Antibody Fv variants against GrlR

The target is the T3SS negative regulator GrlR from Xanthomonas euvesicatoria: MNGIYSVDFIVSDVSDWGDGIITIYNGLFSGGDRAYTYHGRLSDEGGELKGKVIVRKWSAVTTSVHPGLDNYELDVSGTIVDGQLNFRGAVAGMPDLEIVGHLRTEILI

The starting Fv, numbered sequentially along each chain: VH: QVQLQESGPGLVKPSETLSLTCTVSGYSIIGKHAWGWIRQPPGKGLEWIGSISNSGNTRYNPSLKTRVTISVDTSKNQFSLKLSSVTAADTAVYYCARSRIRISKTGPYAYFRIDIWGQGTMVTVSS VL: QSALTQPPSASGSPGQSVTISCTGTSSDVGYFNGVSWYQQHPGKAPKLMIYEVSKRPSGVPDRFSGSKSGNTASLTVSGLQAEDEADYYCSSLAGIPELVFGGGTKLTVL

Computed backbone of the complex, before any changes:
Amino acid sequence: MNGIYSVDFIVSDVSDWGDGIITIYNGLFSGGDRAYTYHGRLSDEGGELKGKVIVRKWSAVTTSVHPGLDNYELDVSGTIVDGQLNFRGAVAGMPDLEIVGHLRTEILI
Amino acid sequence: QVQLQESGPGLVKPSETLSLTCTVSGYSIIGKHAWGWIRQPPGKGLEWIGSISNSGNTRYNPSLKTRVTISVDTSKNQFSLKLSSVTAADTAVYYCARSRIRISKTGPYAYFRIDIWGQGTMVTVSS
Amino acid sequence: QSALTQPPSASGSPGQSVTISCTGTSSDVGYFNGVSWYQQHPGKAPKLMIYEVSKRPSGVPDRFSGSKSGNTASLTVSGLQAEDEADYYCSSLAGIPELVFGGGTKLTVL
Repeated sequence: MNGIYSVDFIVSDVSDWGDGIITIYNGLFSGGDRAYTYHGRLSDEGGELKGKVIVRKWSAVTTSVHPGLDNYELDVSGTIVDGQLNFRGAVAGMPDLEIVGHLRTEILI
Repeated sequence: QVQLQESGPGLVKPSETLSLTCTVSGYSIIGKHAWGWIRQPPGKGLEWIGSISNSGNTRYNPSLKTRVTISVDTSKNQFSLKLSSVTAADTAVYYCARSRIRISKTGPYAYFRIDIWGQGTMVTVSS
Repeated sequence: QSALTQPPSASGSPGQSVTISCTGTSSDVGYFNGVSWYQQHPGKAPKLMIYEVSKRPSGVPDRFSGSKSGNTASLTVSGLQAEDEADYYCSSLAGIPELVFGGGTKLTVL
């Protein structure tokens, strides 16, 4: 599953969405969007991918009107079907902040 | 009580840009909601034009995407629609709307609803 | 185009029940549990009647109910009253966060 992926997602309880680019290489996950970087590691646990993703704000381009989380950790899980990962995650310590989305393969490496 | 009111010219010439503003009263545009535009040609159904999230991210109807811009002015508690290169097919009642997206806990994805509509404003595209 | 299919009209007598269907695909209605229904009287803005398939906003009478089976959602209006005469539109997500509407159903109370 090494490759470059597009991601799109919805964020619960705040009516927000986004899209970005992600690279996966030997289980290492790295990417970003206009406002945030994503870094983490994925492991395969019985056919389900699981991991922790560190999210950091790198840009002030969004004037977030939320009580902003500039830096946070997601607990994510998902499955891959035909090169598409469908995932769900939650912010550690804030279970009402959930994210769902999917990765679509752009380039296999 | 929350109210949404559309404003802008009711008549636009072909090839020009349709420009509308939605004024939100009784609620801050900064919050947990997304904001959007829906239109309805005379005697026809509803068509989603696009939405802007509370962090300023936009998404547009693919059939209109190249002509649509939605933006927010937080200092005026307003959001706006610009639709470029209009034709007679763009004649419609235009509604601004407040919407909510939630992640489904029991389903695969998400819910979407429009919980508040503006009163609507008729825009006619005519020479 | 990803429009949802509704019958163009429906009718019933006062006190009866009427069901309006909204048919989409496995990519929209069949995939999401977020079907909403809107009521529109002539010259007025739409009003949310049902969200999340079967939930009613505060102030909507319980004679309005919703359900879904496969790719088809349904709005049932029981105990029909004259004020229920209106156009009814369903909506669903078709992607994130792409929204599509049905073509509308004109409900006539006989």

All structures and outcomes here are computed predictions, not measurements.

1. What do heavy S53->I and N54->D do in CDR-H2? The variant is expected to be a weaker binder than the starting template. Heavy S53 hydrogen-bonds to target D16, and heavy N54 to the backbone of target V14. The variant has no reliable pose, but isoleucine lacks serine's hydroxyl, and aspartate would bring negative charge close to D16.

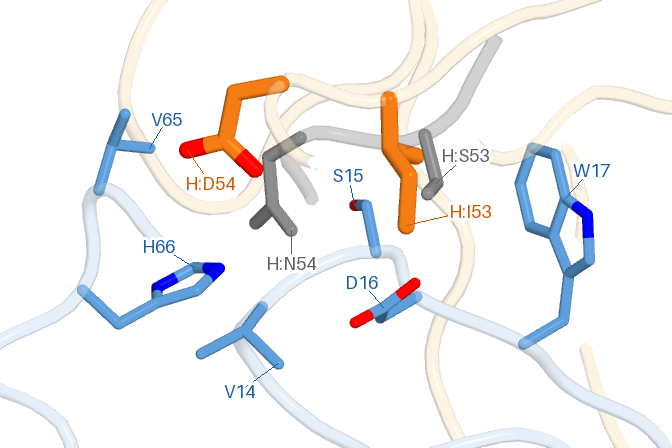
Heavy S53->I and N54->D, laid onto the template's pose near target V14, D16 and W17, with old side chains gray, new ones orange and target residues blue. Throughout, dashed lines are the polar contacts of just the one model drawn; the text follows the consensus of the predictions, so the two can differ.

2. How does heavy N54->L fare alongside heavy I101->K in CDR-H3? This pair is expected to bind more weakly. In the template, heavy I101 lies against target I10, S15 and W17, with a backbone hydrogen bond to S15. The variant cannot be placed confidently. Lysine probably suits that largely nonpolar patch poorly, and leucine has no side-chain donor for target V14.

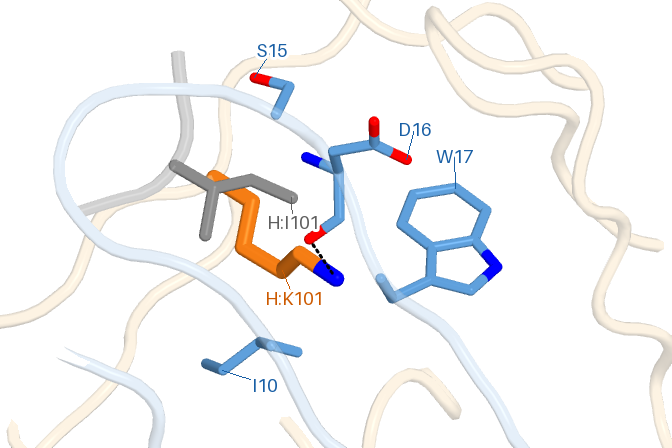
Heavy I101->K beside target I10, S15 and W17.

3. What follows from heavy G31->S in CDR-H1 with heavy S55->D in CDR-H2? A much weaker binder is expected. Heavy G31 has no lasting target contact, while heavy S55 hydrogen-bonds to target D16. No dependable pose emerges, but replacing a carboxylate's partner with another carboxylate plausibly turns attraction into repulsion.

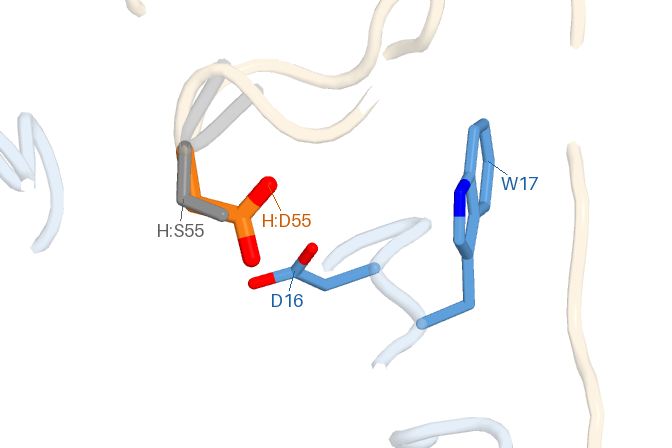
Heavy S55->D, laid onto the template's pose near target D16 and W17.

4. What happens with heavy I103->L and G107->S, both in CDR-H3? Binding is expected to be about the same, and the template stays. Leucine keeps isoleucine's contacts with target S12, E98, I99 and V100, though not I10 and V11. Heavy S107 retains glycine's backbone hydrogen bond to target R88, and heavy N57 gains packing on target W17. A similar aliphatic side chain appears tolerable at heavy 103.

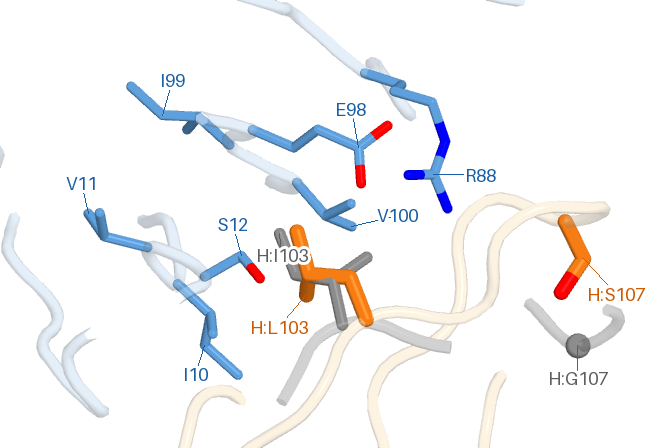
Heavy I103->L and G107->S near target I10, S12, R88, E98 and V100.

5. How do heavy G31->L and I101->R compare with the template? They are expected to make a far weaker binder. No trustworthy pose shows what replaces the packing of heavy I101 on target I10 and W17. As with lysine, a charge may be unwelcome there, although losing the flexible glycine in CDR-H1 could also matter.

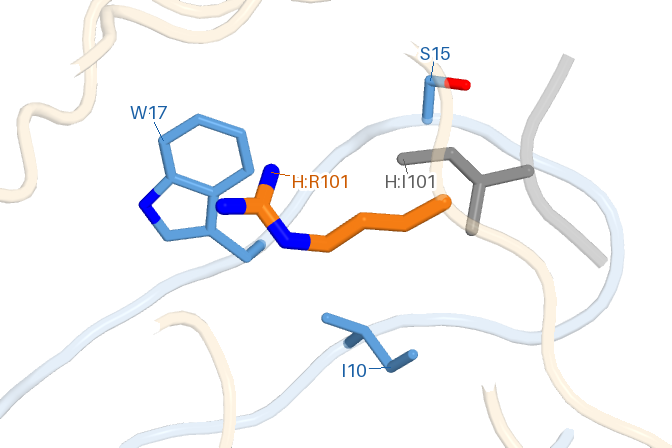
Heavy I101->R beside target I10, S15 and W17.

6. What comes of heavy N54->H with heavy P108->Y in CDR-H3? The variant is expected to be a stronger binder and becomes the template. Where asparagine bonded to the backbone of target V14, histidine packs against V14 and D16 and hydrogen-bonds to D16. Proline only grazed target R88, whereas tyrosine spreads over G78, N86, F87, R88 and V100. Heavy K105 adds a backbone hydrogen bond to R88, heavy N57 meets target W17, and light I96 reaches target D8. Both rings plausibly help by covering more surface, but their shares cannot be separated.

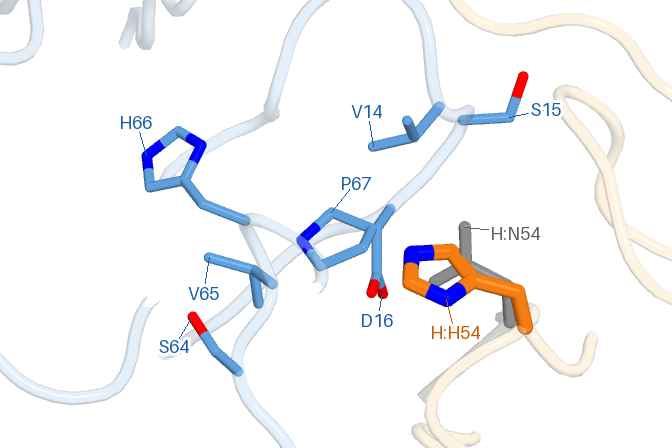
Heavy N54->H near target V14, D16 and V65.

7. What about heavy S51->R and I52->L in CDR-H2? Weaker binding is expected than for the new template. Both original residues only brush target W17. Arginine now packs against it, leucine remains marginal, and light Y31 picks up target V81. These added contacts do not explain the decline.

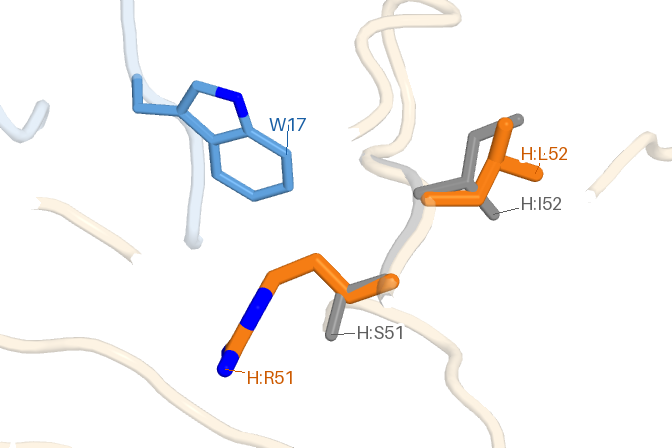
Heavy S51->R and I52->L beside target W17.

8. What is the effect of heavy H33->N in CDR-H1 with light I96->P in CDR-L3? The variant is expected to bind about as well, and is not carried forward. Heavy 33 stays at the fringe of target V14 and S15. Light I96 rests on target D8, F9, I10 and H102, while proline keeps only D8, which suggests that some of this packing is dispensable.

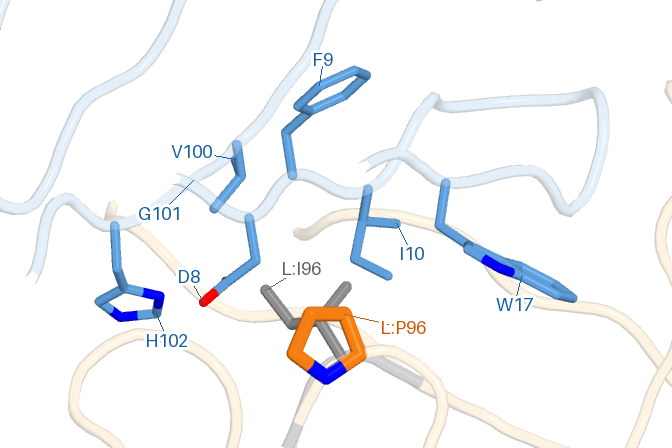
Light I96->P near target D8, F9, I10 and H102.

9. Where do heavy I103->F and Y108->P lead? The result is expected to be a weaker binder. Phenylalanine keeps target S12, E98 and V100 but loses I10 and I99. Restoring proline reduces tyrosine's broad contact to a light touch on target R88 and V100, and heavy S104 loses its backbone bond to R88. New hydrogen bonds from CDR-H2 to target V65 and W17 apparently do not make up for this.

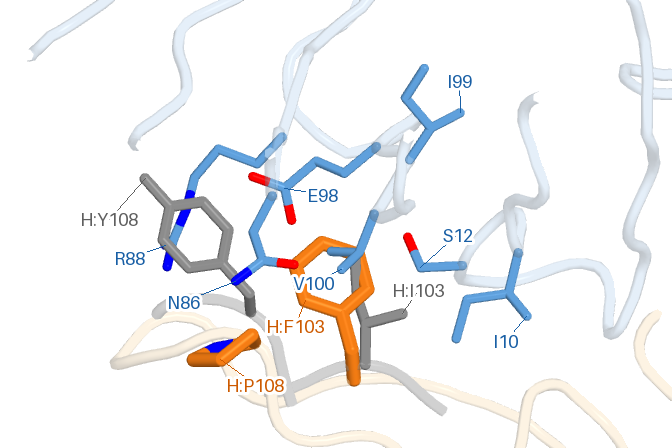
Heavy I103->F and Y108->P near target I10, R88, E98 and V100.

10. How does heavy S53->G do together with heavy I103->K? It is expected to be a much weaker binder. Glycine gives up serine's hydrogen bond to target D16, and heavy H54 and N57 lose theirs too, though heavy S55 gains one through its backbone. Lysine forms a salt bridge with target E98 but leaves I10, I99 and V100. One ion pair seems a poor trade for nonpolar packing and much of the network around D16.

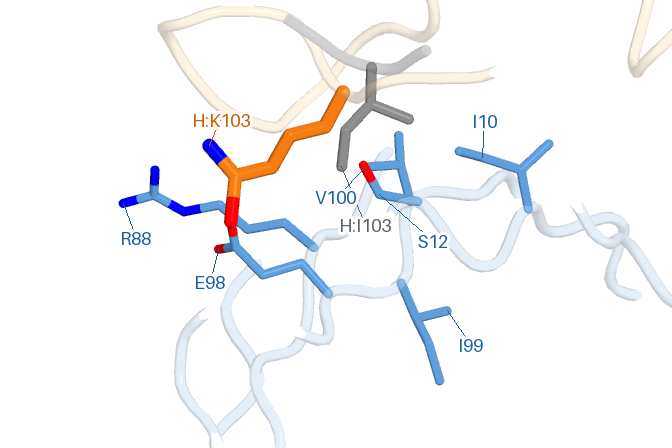
Heavy I103->K near target I10, E98, I99 and V100.

11. What do heavy I103->Y and light I96->F bring? A far weaker binder is expected. Tyrosine hydrogen-bonds to target E98 but, like phenylalanine at this position, loses I10 and I99. Light F96 keeps isoleucine's contacts and adds target G101. A ring may fit poorly at heavy 103, although the contacts hardly account for so large a drop.

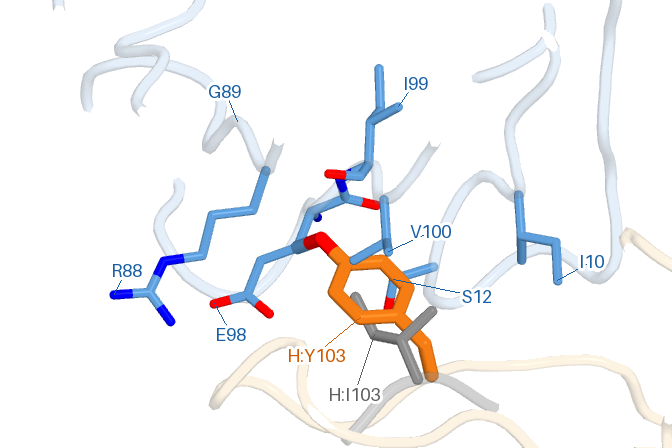
Heavy I103->Y near target I10, E98, I99 and V100.

12. What happens when heavy H33->F accompanies heavy Y108->N? The variant is expected to bind more weakly. Phenylalanine, like histidine, only skims target V14 and S15. Asparagine holds none of tyrosine's contacts around target R88, probably because it is too small to cover that surface. Heavy H54 also trades target V14 and D16 for the backbone of V65, while heavy S55 gains target R34 and V65.

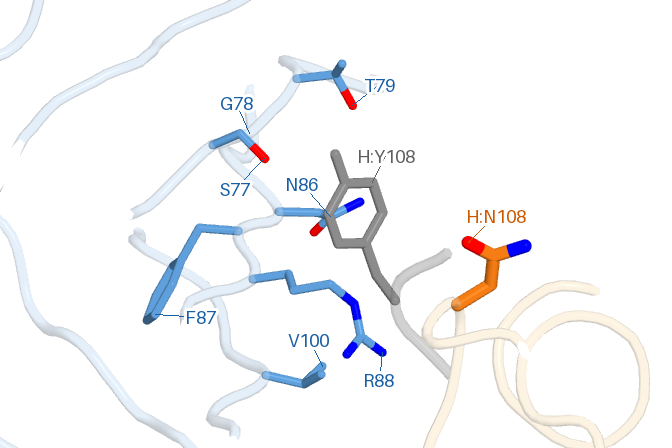
Heavy Y108->N near target G78, N86, F87, R88 and V100.

13. How do heavy I101->L and G107->A fare in CDR-H3? They are expected to give a weaker binder. Leucine keeps the contacts with target I10, S15 and W17, alanine keeps the backbone bond to target R88, and heavy K105 gains a salt bridge with target E98. The contacts leave the loss unexplained, though isoleucine's branching may matter.

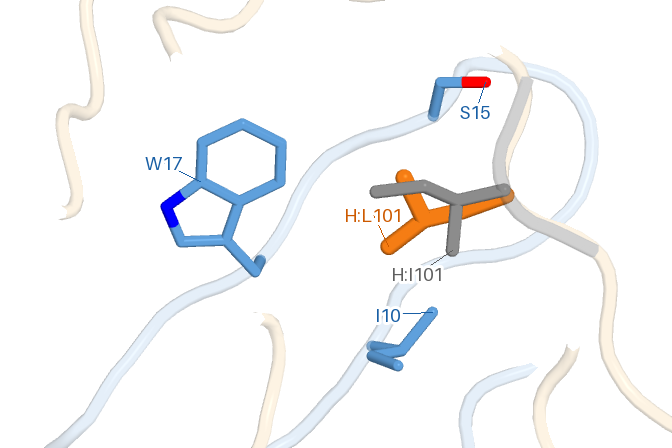
Heavy I101->L beside target I10, S15 and W17.

14. What results from heavy R102->K and I103->V in CDR-H3? This variant is expected to be a stronger binder and takes over as the template. Arginine had no stable contact, and lysine just brushes target S12 and D13. Valine gives up target I99 but keeps I10, S12, E98 and V100. Heavy H54 gains a hydrogen bond to the backbone of target V65, and heavy T58 a backbone bond to target W17. A compact branched side chain may seat the loop better, but neither substitution is tested alone.

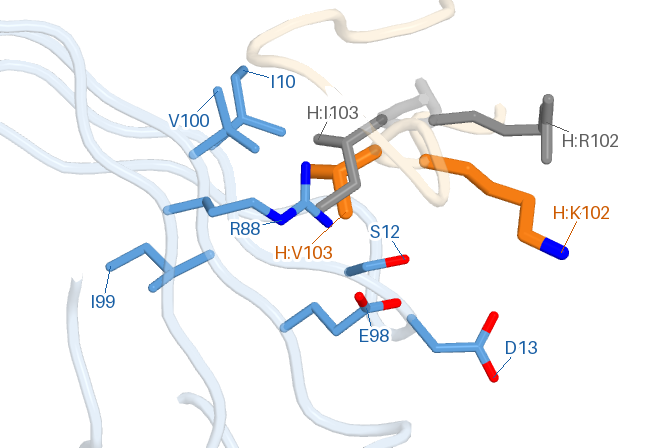
Heavy I103->V and R102->K near target I10, S12, D13, E98 and V100.

15. What do heavy I52->M in CDR-H2 and heavy S104->H in CDR-H3 do? A weaker binder is expected. Methionine stays marginal to target W17, and histidine preserves serine's backbone bond to target R88. Heavy K32 gains target V14, but heavy H54 loses target V65 and heavy S55 loses target T63, so the cost may come indirectly from a shift in CDR-H2.

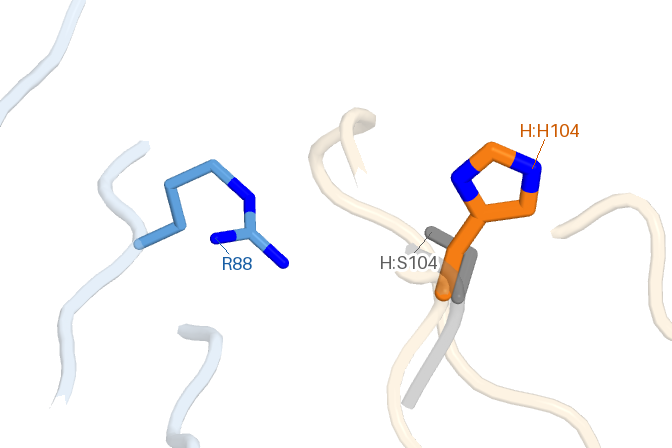
Heavy S104->H beside target R88.

The best design is variant 14, carrying heavy N54->H, R102->K, I103->V and P108->Y. It is expected to be a much stronger binder than the start, with moderate confidence in its predicted interface.

Its sequence: VH: QVQLQESGPGLVKPSETLSLTCTVSGYSIIGKHAWGWIRQPPGKGLEWIGSISHSGNTRYNPSLKTRVTISVDTSKNQFSLKLSSVTAADTAVYYCARSRIKVSKTGYYAYFRIDIWGQGTMVTVSS VL: QSALTQPPSASGSPGQSVTISCTGTSSDVGYFNGVSWYQQHPGKAPKLMIYEVSKRPSGVPDRFSGSKSGNTASLTVSGLQAEDEADYYCSSLAGIPELVFGGGTKLTVL

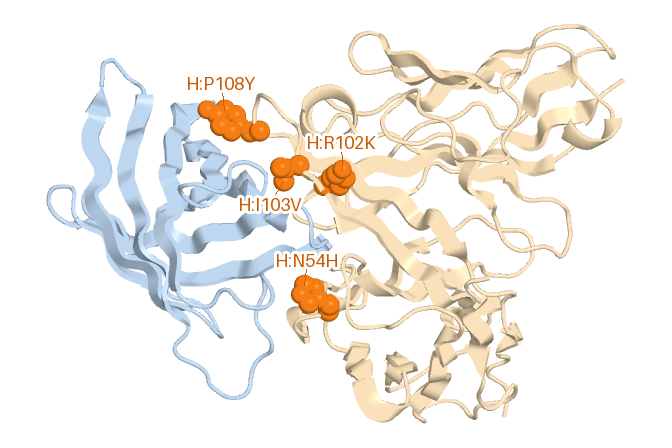
The final complex, with the target pale blue, the binder pale orange and the side chains that differ from the start as orange spheres.

What does this target want from a binder? Since substitutions came in pairs, the preferences are inferences. Around target D16, the predictions favor hydrogen-bond donors at heavy S53, S55 and N57, with histidine at heavy 54 reaching target V14 and V65. Target W17 is covered by heavy A34, S51, R59 and I101 and light P97, while heavy R59 pairs with target D19, and heavy K32 and R100 with target D13.

Along the target's strands, they favor isoleucine at heavy 101, a compact aliphatic residue such as valine at heavy 103 against target I10 and V100, and tyrosine at heavy 108 over target N86 to R88. Heavy S104 and G107 hold R88 through their backbones. The predictions disfavor acidic residues near target D16, loss of the heavy S53 hydroxyl, positive charge at heavy 101, rings or lysine at heavy 103, and small side chains at heavy 108.